# Mutating a nanobody at its interface with a DUF7352 protein

The starting design is a 125-residue nanobody that sits against strands and nearby loops of its target, a DUF7352 domain-containing protein from a Candidatus Pacearchaeota archaeon. All structures and binding outcomes described here are computed rather than measured.

Target sequence: MTTIWKFPVNISDTLTIMMPKGARILTVDTQREQPCLWAVIDEDAPLVLREFVVRGTGHDLADIDDLAYVGTFQTQQGHLIWHLFERRIITLHDVDSGGSDDGDVKVGLTA

Starting nanobody: QVQLQESGGGLVQAGGSLRLSCAASGRTEFLQDMGWFRQAPGKEREFVATINLLDGSTYYTDSVKGRFTISRDNAKNTVYLQMNSLKPDDTAVYYCAASVALLDDVSRPRDYKYWGQGTQVTVSS

A model of the two together, with the target as the first chain:
Amino acid sequence: MTTIWKFPVNISDTLTIMMPKGARILTVDTQREQPCLWAVIDEDAPLVLREFVVRGTGHDLADIDDLAYVGTFQTQQGHLIWHLFERRIITLHDVDSGGSDDGDVKVGLTA
Amino acid sequence: QVQLQESGGGLVQAGGSLRLSCAASGRTEFLQDMGWFRQAPGKEREFVATINLLDGSTYYTDSVKGRFTISRDNAKNTVYLQMNSLKPDDTAVYYCAASVALLDDVSRPRDYKYWGQGTQVTVSS
Repeated sequence: MTTIWKFPVNISDTLTIMMPKGARILTVDTQREQPCLWAVIDEDAPLVLREFVVRGTGHDLADIDDLAYVGTFQTQQGHLIWHLFERRIITLHDVDSGGSDDGDVKVGLTA
Repeated sequence: QVQLQESGGGLVQAGGSLRLSCAASGRTEFLQDMGWFRQAPGKEREFVATINLLDGSTYYTDSVKGRFTISRDNAKNTVYLQMNSLKPDDTAVYYCAASVALLDDVSRPRDYKYWGQGTQVTVSS
């Protein structure tokens, strides 16, 4: 049972959203001043927590390499511009002379 | 995990009133919509009412509008269904349901991840 669900996005330096495991995020946008995330989900999948960050245009992004961009949305009729990222778990594309598959990823920046 | 526990069902004469309660426990901070479904013997589970826990908006199936009122406590951990002017056709097991998604179509049971065990409501004529 594959479908699309919508989740509220609270504007915060970090936020956690409970989603069906394996959810594929489609986009973030603002619906009537409520920031929302839409994702393709499996209705039968167990729920897991996923971590996101919100940053305004011009804010520091010192940890950008650990973030995957999701989208940009506007609030206050376009006066405030926000960017949503998901916190990345460092994985197999770290081709290393040092350990691309040490089991768990080398996670320096996520919980 | 979230657990939902209904209470307040029972036997009542037509025209009477009942108030159902649904207490949520566990990771309730991620719930977005809570509501009530009902199932009469031999019938499919049908939508009754829902409340959006973010903004308090309510929606009702047509057959209960004006008779049933859904509400919540201030902590949003308990929702209530006040059922007035009850009819024999309201006889069913009433289930509390909750979703972690913010729903536009609130009437689909499969969009609710958590369910209570149900409470029987019987309306005698």

Numbering runs sequentially along each chain and follows no antibody scheme. The nanobody's CDR3 loop supplies most of the interface. Its Val100, Ala101, Leu102 and Tyr114 cover a surface formed by target Trp5, Lys6, Pro8, Met18 and Leu47, while its Asp104 and Arg110 form salt bridges with target Lys6 and Glu43, respectively. From CDR1, Phe30 rests on target Thr16, Met18 and Leu49.

## Step 1: L102Y

Binder Leu102 lies against target Lys6 and Pro8 and shares a backbone hydrogen bond with that lysine. With tyrosine in its place, the modelled interaction is essentially unchanged, and leucine stays.

The ring keeps these contacts and also reaches target Phe7, Gln34 and Cys36. Touching more of the target does not necessarily improve a design.

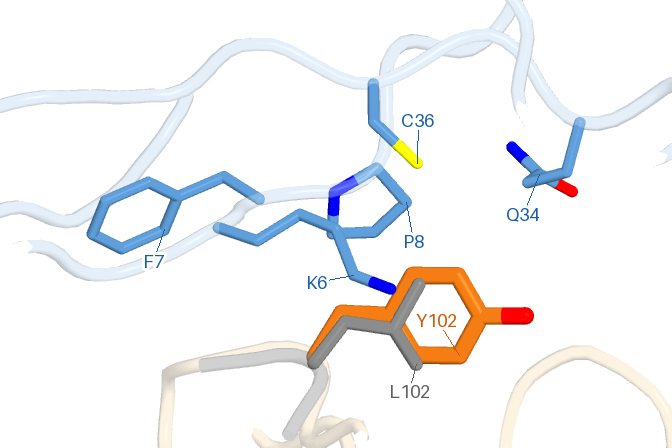
L102Y, with the old side chain in gray, the new one in orange, and target Lys6, Phe7, Pro8, Gln34 and Cys36 in blue. These views use one predicted model apiece and draw its polar contacts as dashes; only those that persist from model to model count as bonds in the text.

## Step 2: L102F

The same leucine, over target Lys6 and Pro8, now becomes phenylalanine. This variant comes out level with the starting design and is set aside.

Phenylalanine touches the same residues as tyrosine and preserves the backbone bond. Apparently neither the ring nor the hydroxyl offers a net gain over leucine.

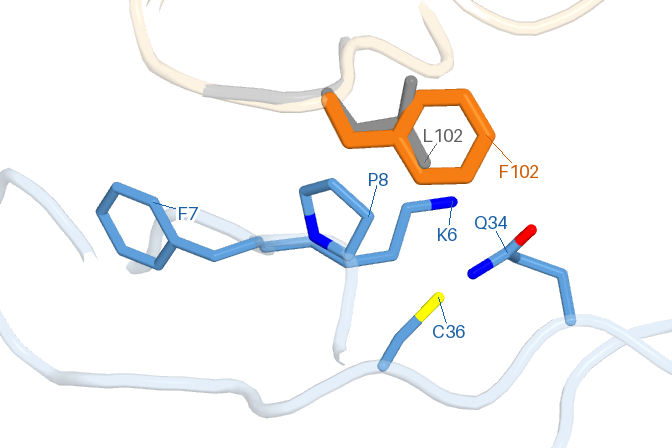
L102F beside target Lys6, Phe7, Pro8, Gln34 and Cys36.

## Step 3: V100P

Proline replaces binder Val100, which contacts the hydrophobic target residues Met18 and Leu47. The modelled interaction gets much weaker, so valine is retained.

No reliable pose emerges, leaving the new contacts unknown. Proline is also nonpolar, but it restricts the backbone and removes an amide hydrogen, which may distort this stretch of CDR3.

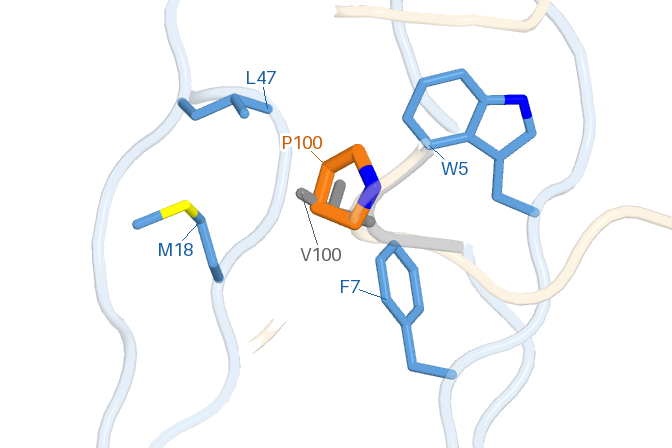
V100P laid onto the earlier design's pose, near target Trp5, Phe7, Met18 and Leu47.

## Step 4: D104Y

Binder Asp104, the salt-bridge partner of target Lys6, changes to tyrosine. The design falls far behind in the prediction and is dropped.

The nanobody can no longer be placed with confidence. The mutation both removes a charge and adds a large ring, so the lost salt bridge need not be the cause; the bulk may simply be hard to accommodate.

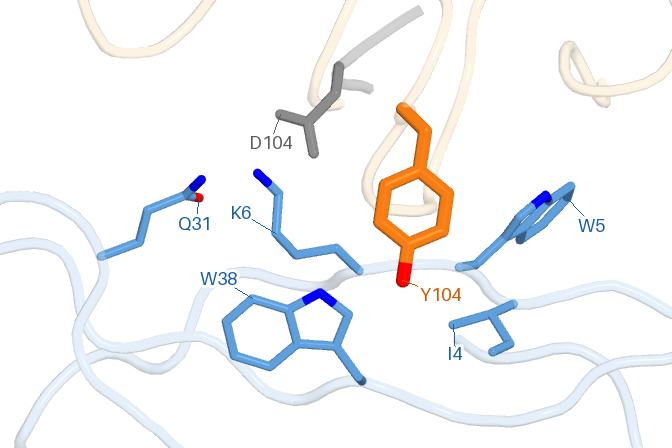
D104Y superimposed on the earlier design's pose, with target Ile4, Trp5, Lys6, Gln31 and Trp38.

## Step 5: L102G

Glycine at binder position 102 removes the side chain that lies on target Lys6 and Pro8. This weakens the modelled interaction, and leucine again stays.

The resulting pose is uncertain. Since leucine, tyrosine and phenylalanine all serve about equally, the position probably needs a substantial side chain to cover the target or steady the hydrogen-bonded backbone.

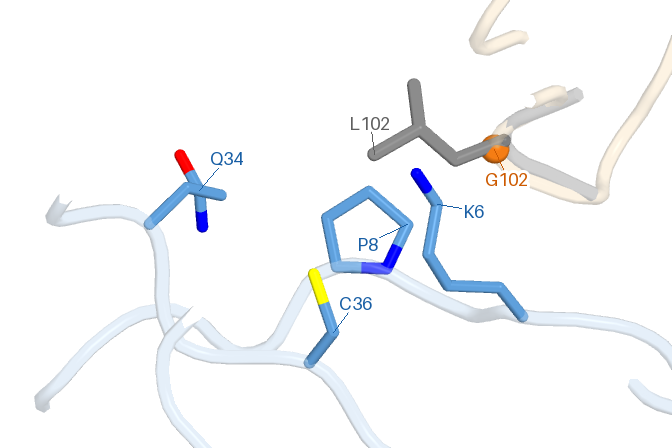
L102G near target Lys6, Pro8, Gln34 and Cys36.

## Step 6: R27K

In CDR1, lysine replaces Arg27, which only grazes target Met18 and Leu49. The prediction hardly moves, and the mutation is not kept.

Lysine settles against target Met18, while binder Asp111 loses a hydrogen bond to target Trp5. These changes may cancel, or both may matter little.

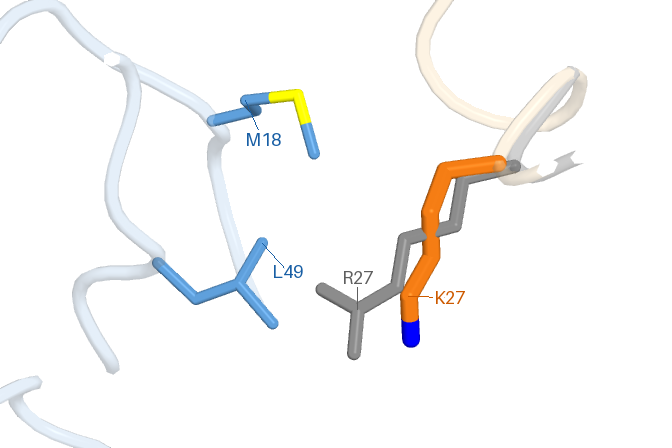
R27K alongside target Met18 and Leu49.

## Step 7: D104E

Binder Asp104, paired with target Lys6, is lengthened by one carbon to glutamate. The modelled interaction is about as strong as before, so the starting design remains the best so far.

Glutamate preserves the salt bridge and also leans on the lysine. There seems to be room for a longer flexible acid, though no benefit from it.

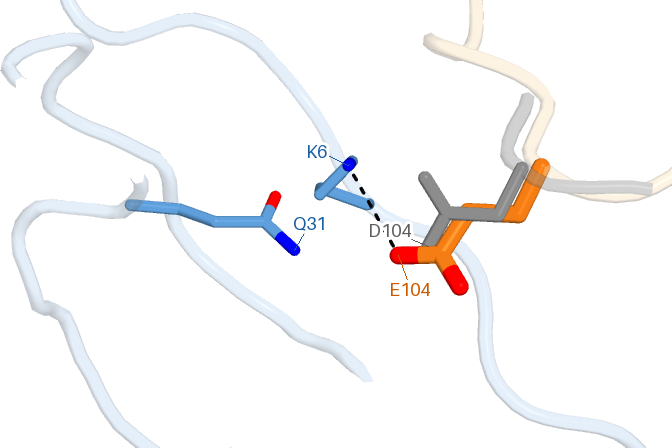
D104E with target Lys6 and Gln31.

## Step 8: M34V

Binder Met34, in CDR1, has no consistent contact with the target and is changed to valine. The variant comes out ahead in the prediction and becomes the best design so far.

Valine makes no steady contact either. Elsewhere, binder Lys113 comes to rest on target Trp5, and binder Asp111 loses its hydrogen bond to that residue. The effect looks indirect: a shorter, branched side chain may alter the nanobody's internal packing and shift CDR3.

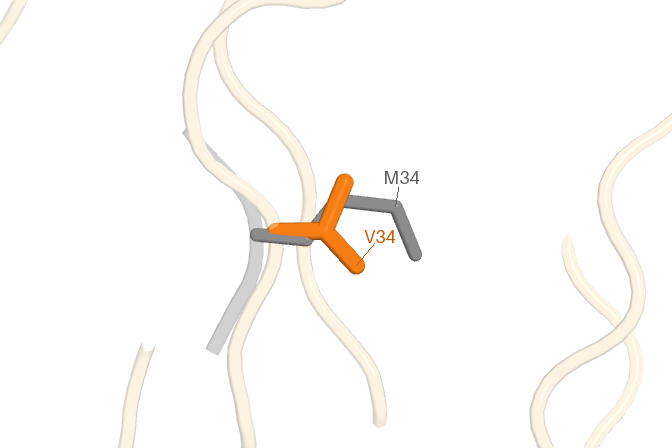
M34V, with no target residue close enough to be drawn.

## Step 9: F30T

Threonine takes the place of binder Phe30, whose ring spans target Thr16, Met18 and Leu49. The result is a far weaker modelled interaction, and phenylalanine is kept.

The prediction gives no dependable arrangement of the two chains. Threonine is probably too small and polar to cover this largely hydrophobic patch.

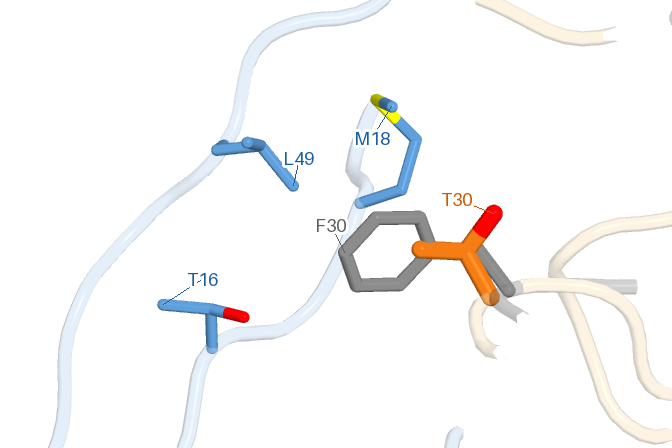
F30T facing target Thr16, Met18 and Leu49.

## Step 10: D111G

Binder Asp111, whose negative charge sits close to that of target Glu43, becomes glycine. The modelled interaction gets stronger, and D111G is carried forward with M34V.

Glycine only brushes target Trp5, while binder Ala101 gains a contact with target Phe7. Relief of charge repulsion may contribute, but so may the space and backbone freedom that glycine gives the loop.

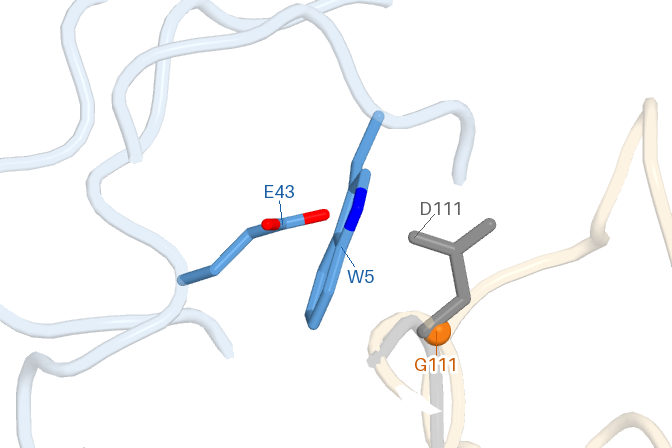
D111G next to target Trp5 and Glu43.

## Step 11: Q32Y

Binder Gln32, which touches target Pro8, is swapped for tyrosine. The design comes out neither ahead nor behind in the prediction, so glutamine stays.

Tyrosine contacts the same proline, and binder Leu54 now does too. Aromatic rings often sit well on proline, but this one seems to add little over glutamine.

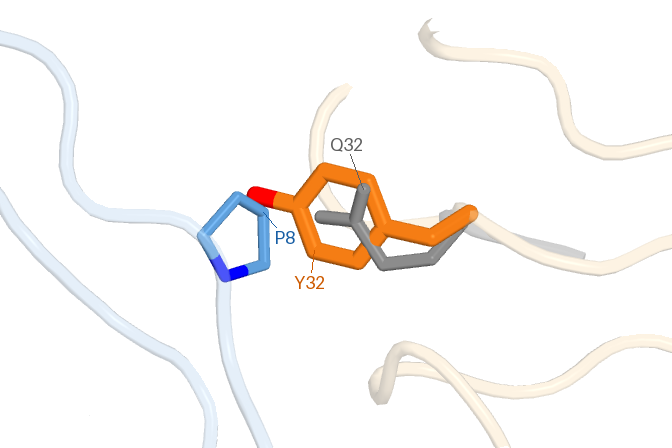
Q32Y at target Pro8, with the old binder laid onto the new pose.

## Step 12: A101T

The methyl group of binder Ala101 nestles against target Trp5 and Phe7. Enlarging this residue to threonine puts the design far behind in the prediction, and alanine is retained.

No trustworthy pose is found. A likely reading is that the space beside the two aromatic rings cannot take a branched side chain bearing a hydroxyl.

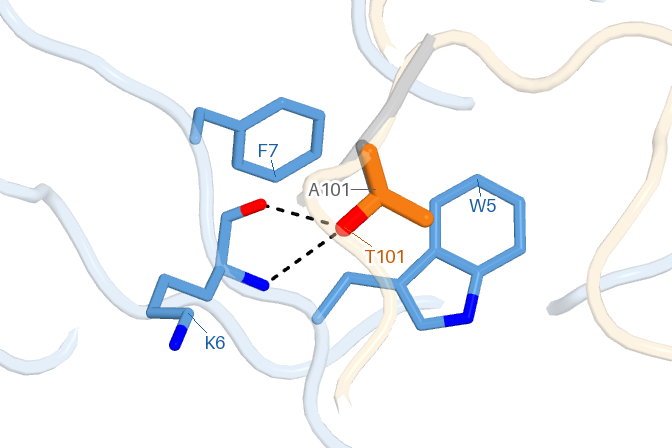
A101T against target Trp5, Lys6 and Phe7.

## Step 13: F30Y + D33L

Two CDR1 residues change together. Phe30, on target Thr16, Met18 and Leu49, becomes tyrosine, and Asp33, which has no lasting target contact, becomes leucine. The pair strengthens the modelled interaction, and both join M34V and D111G in the best design so far.

Tyr30 keeps the ring's contacts and adds a hydrogen bond to target Thr16, while Leu33 stays off the interface. Binder Leu103 now meets target Trp5, and binder Asp104 loses its salt bridge to target Lys6. The new hydrogen bond is an appealing explanation, but Leu33 could act through loop shape, and neither mutation is tested alone.

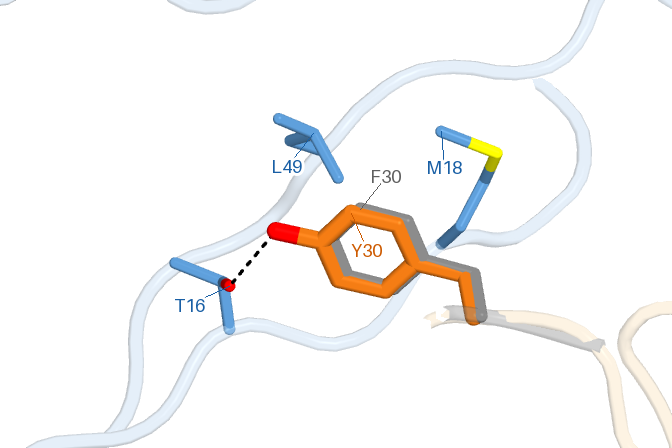
F30Y with target Thr16, Met18 and Leu49.

## Step 14: L54K

Leu54, in CDR2, now lies against target Pro8 and Gln34. With lysine there, the design comes out behind in the prediction and is discarded.

Lysine touches target Gln34 and hydrogen-bonds to it, but gives up Pro8. A polar bond that must compete with water probably does not repay the lost nonpolar contact.

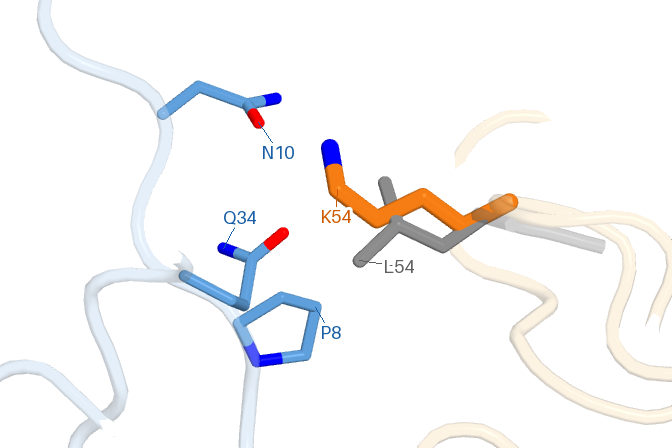
L54K near target Pro8, Asn10 and Gln34.

## Step 15: G111D

Binder Gly111, in only glancing contact with target Trp5, reverts to aspartate. The modelled interaction becomes much weaker, so glycine stays.

Aspartate presses on target Trp5 and again brings a like charge near target Glu43. Binder Asp104 regains its salt bridge with target Lys6 without rescuing the design. This agrees with step 10: crowding, reduced flexibility or repulsion could each make aspartate costly.

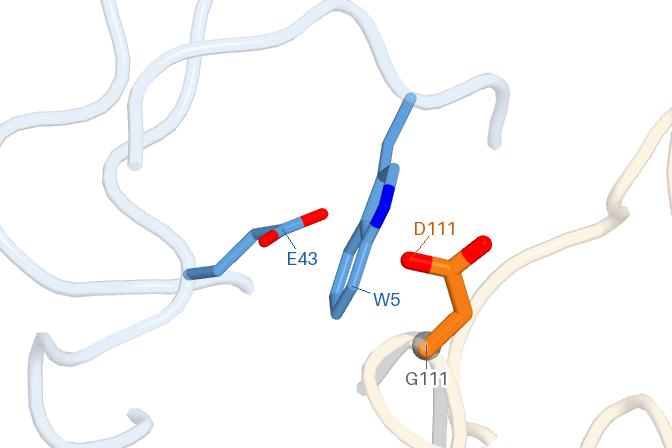
G111D beside target Trp5 and Glu43.

## Step 16: V100P + K113G

Proline replaces binder Val100, on target Met18 and Leu47, and glycine replaces binder Lys113. That lysine lies along target Trp5 and Leu47 and hydrogen-bonds to the backbone of target Glu43 and Ala45. In the prediction the double mutant trails by a wide margin, and neither change is kept.

Its placement on the target is unresolved. V100P was already very damaging alone in an earlier design, so the cost of losing Lys113 cannot be separated out.

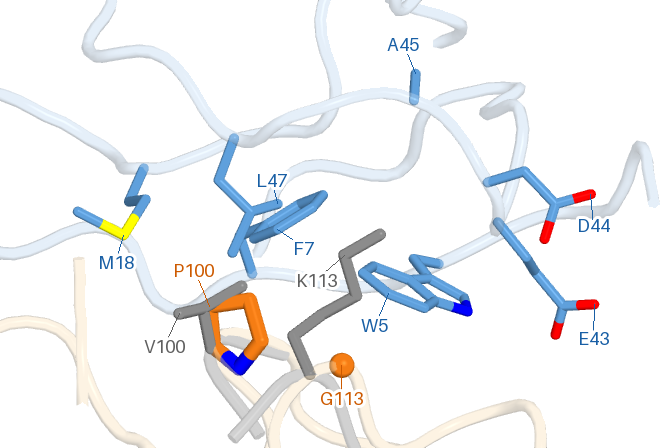
V100P + K113G among target Trp5, Phe7, Met18, Glu43, Asp44, Ala45 and Leu47.

## Step 17: L54I + G111L

Binder Leu54, touching target Pro8 and Gln34, becomes isoleucine, while binder Gly111, which skims target Trp5, becomes leucine. The modelled interaction weakens sharply, and the pair is dropped.

Ile54 keeps only the Pro8 contact, Leu111 rests on Trp5, and binder Arg110 gains packing against target Glu43. Either mutation could be responsible. Still, setbacks with both aspartate and uncharged leucine suggest that glycine's size or flexibility may matter at position 111, beyond its lack of charge.

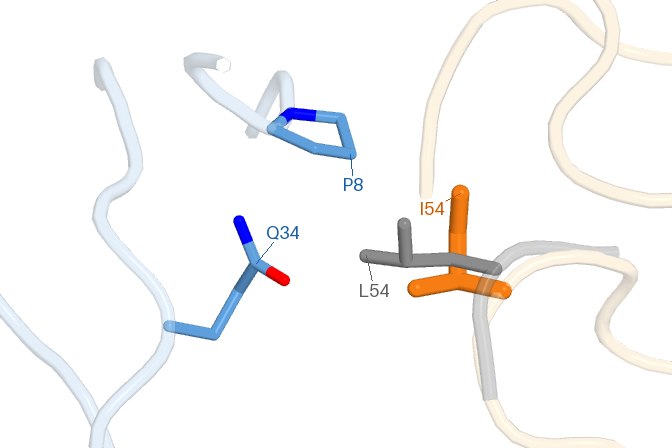
L54I by target Pro8 and Gln34.

## Step 18: D104S

Binder Asp104, which no longer contacts the target consistently, changes to serine. The prediction is much the same, and aspartate stays.

Serine makes no steady contact either. The charge appears dispensable in this design, which points toward bulk as the trouble with tyrosine in step 4, although that step used the starting sequence.

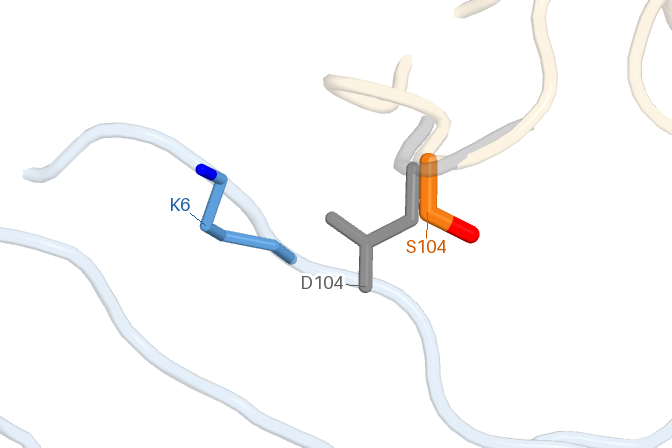
D104S near target Lys6.

## The final design: F30Y + D33L + M34V + D111G

The best design overall is the one from step 13. It has a confidently modelled interface and comes out far ahead of the start in the prediction.

Final nanobody: QVQLQESGGGLVQAGGSLRLSCAASGRTEYLQLVGWFRQAPGKEREFVATINLLDGSTYYTDSVKGRFTISRDNAKNTVYLQMNSLKPDDTAVYYCAASVALLDDVSRPRGYKYWGQGTQVTVSS

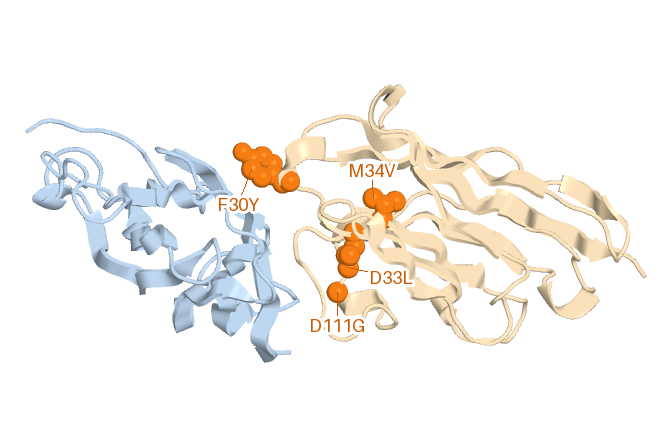
The final complex, with the target in pale blue, the binder in pale orange and the side chains that differ from the start as orange spheres.

## What this target wants from a binder

The predictions favor a closely fitted nonpolar stretch in CDR3. Binder Val100 covers target Met18 and Leu47, and the small Ala101 fits against target Trp5 and Phe7. Position 102 takes leucine or an aromatic residue over target Lys6 and Pro8, with its backbone bonded to that lysine. In the other loops, the predictions favor an aromatic ring at 30 over target Thr16, Met18 and Leu49, and leucine at 54 against target Pro8 and Gln34.

Around the target's acidic loop, the modelled partners are positive. Binder Arg108 and Arg110 pair with target Glu43, Arg110 also reaches target Asp44, and binder Lys113 bonds to the loop's backbone, though none is tested alone. Glycine is preferred at nearby binder position 111, and valine at 34 helps without steady target contact.

In the binder, the predictions argue against proline at 100, threonine at 30 or 101, glycine at 102, lysine at 54, a bulky ring at 104 and an acid at 111. Extra contacts alone earn little predicted gain, while residues that seem to let the loops settle can improve a design even though they scarcely touch the target.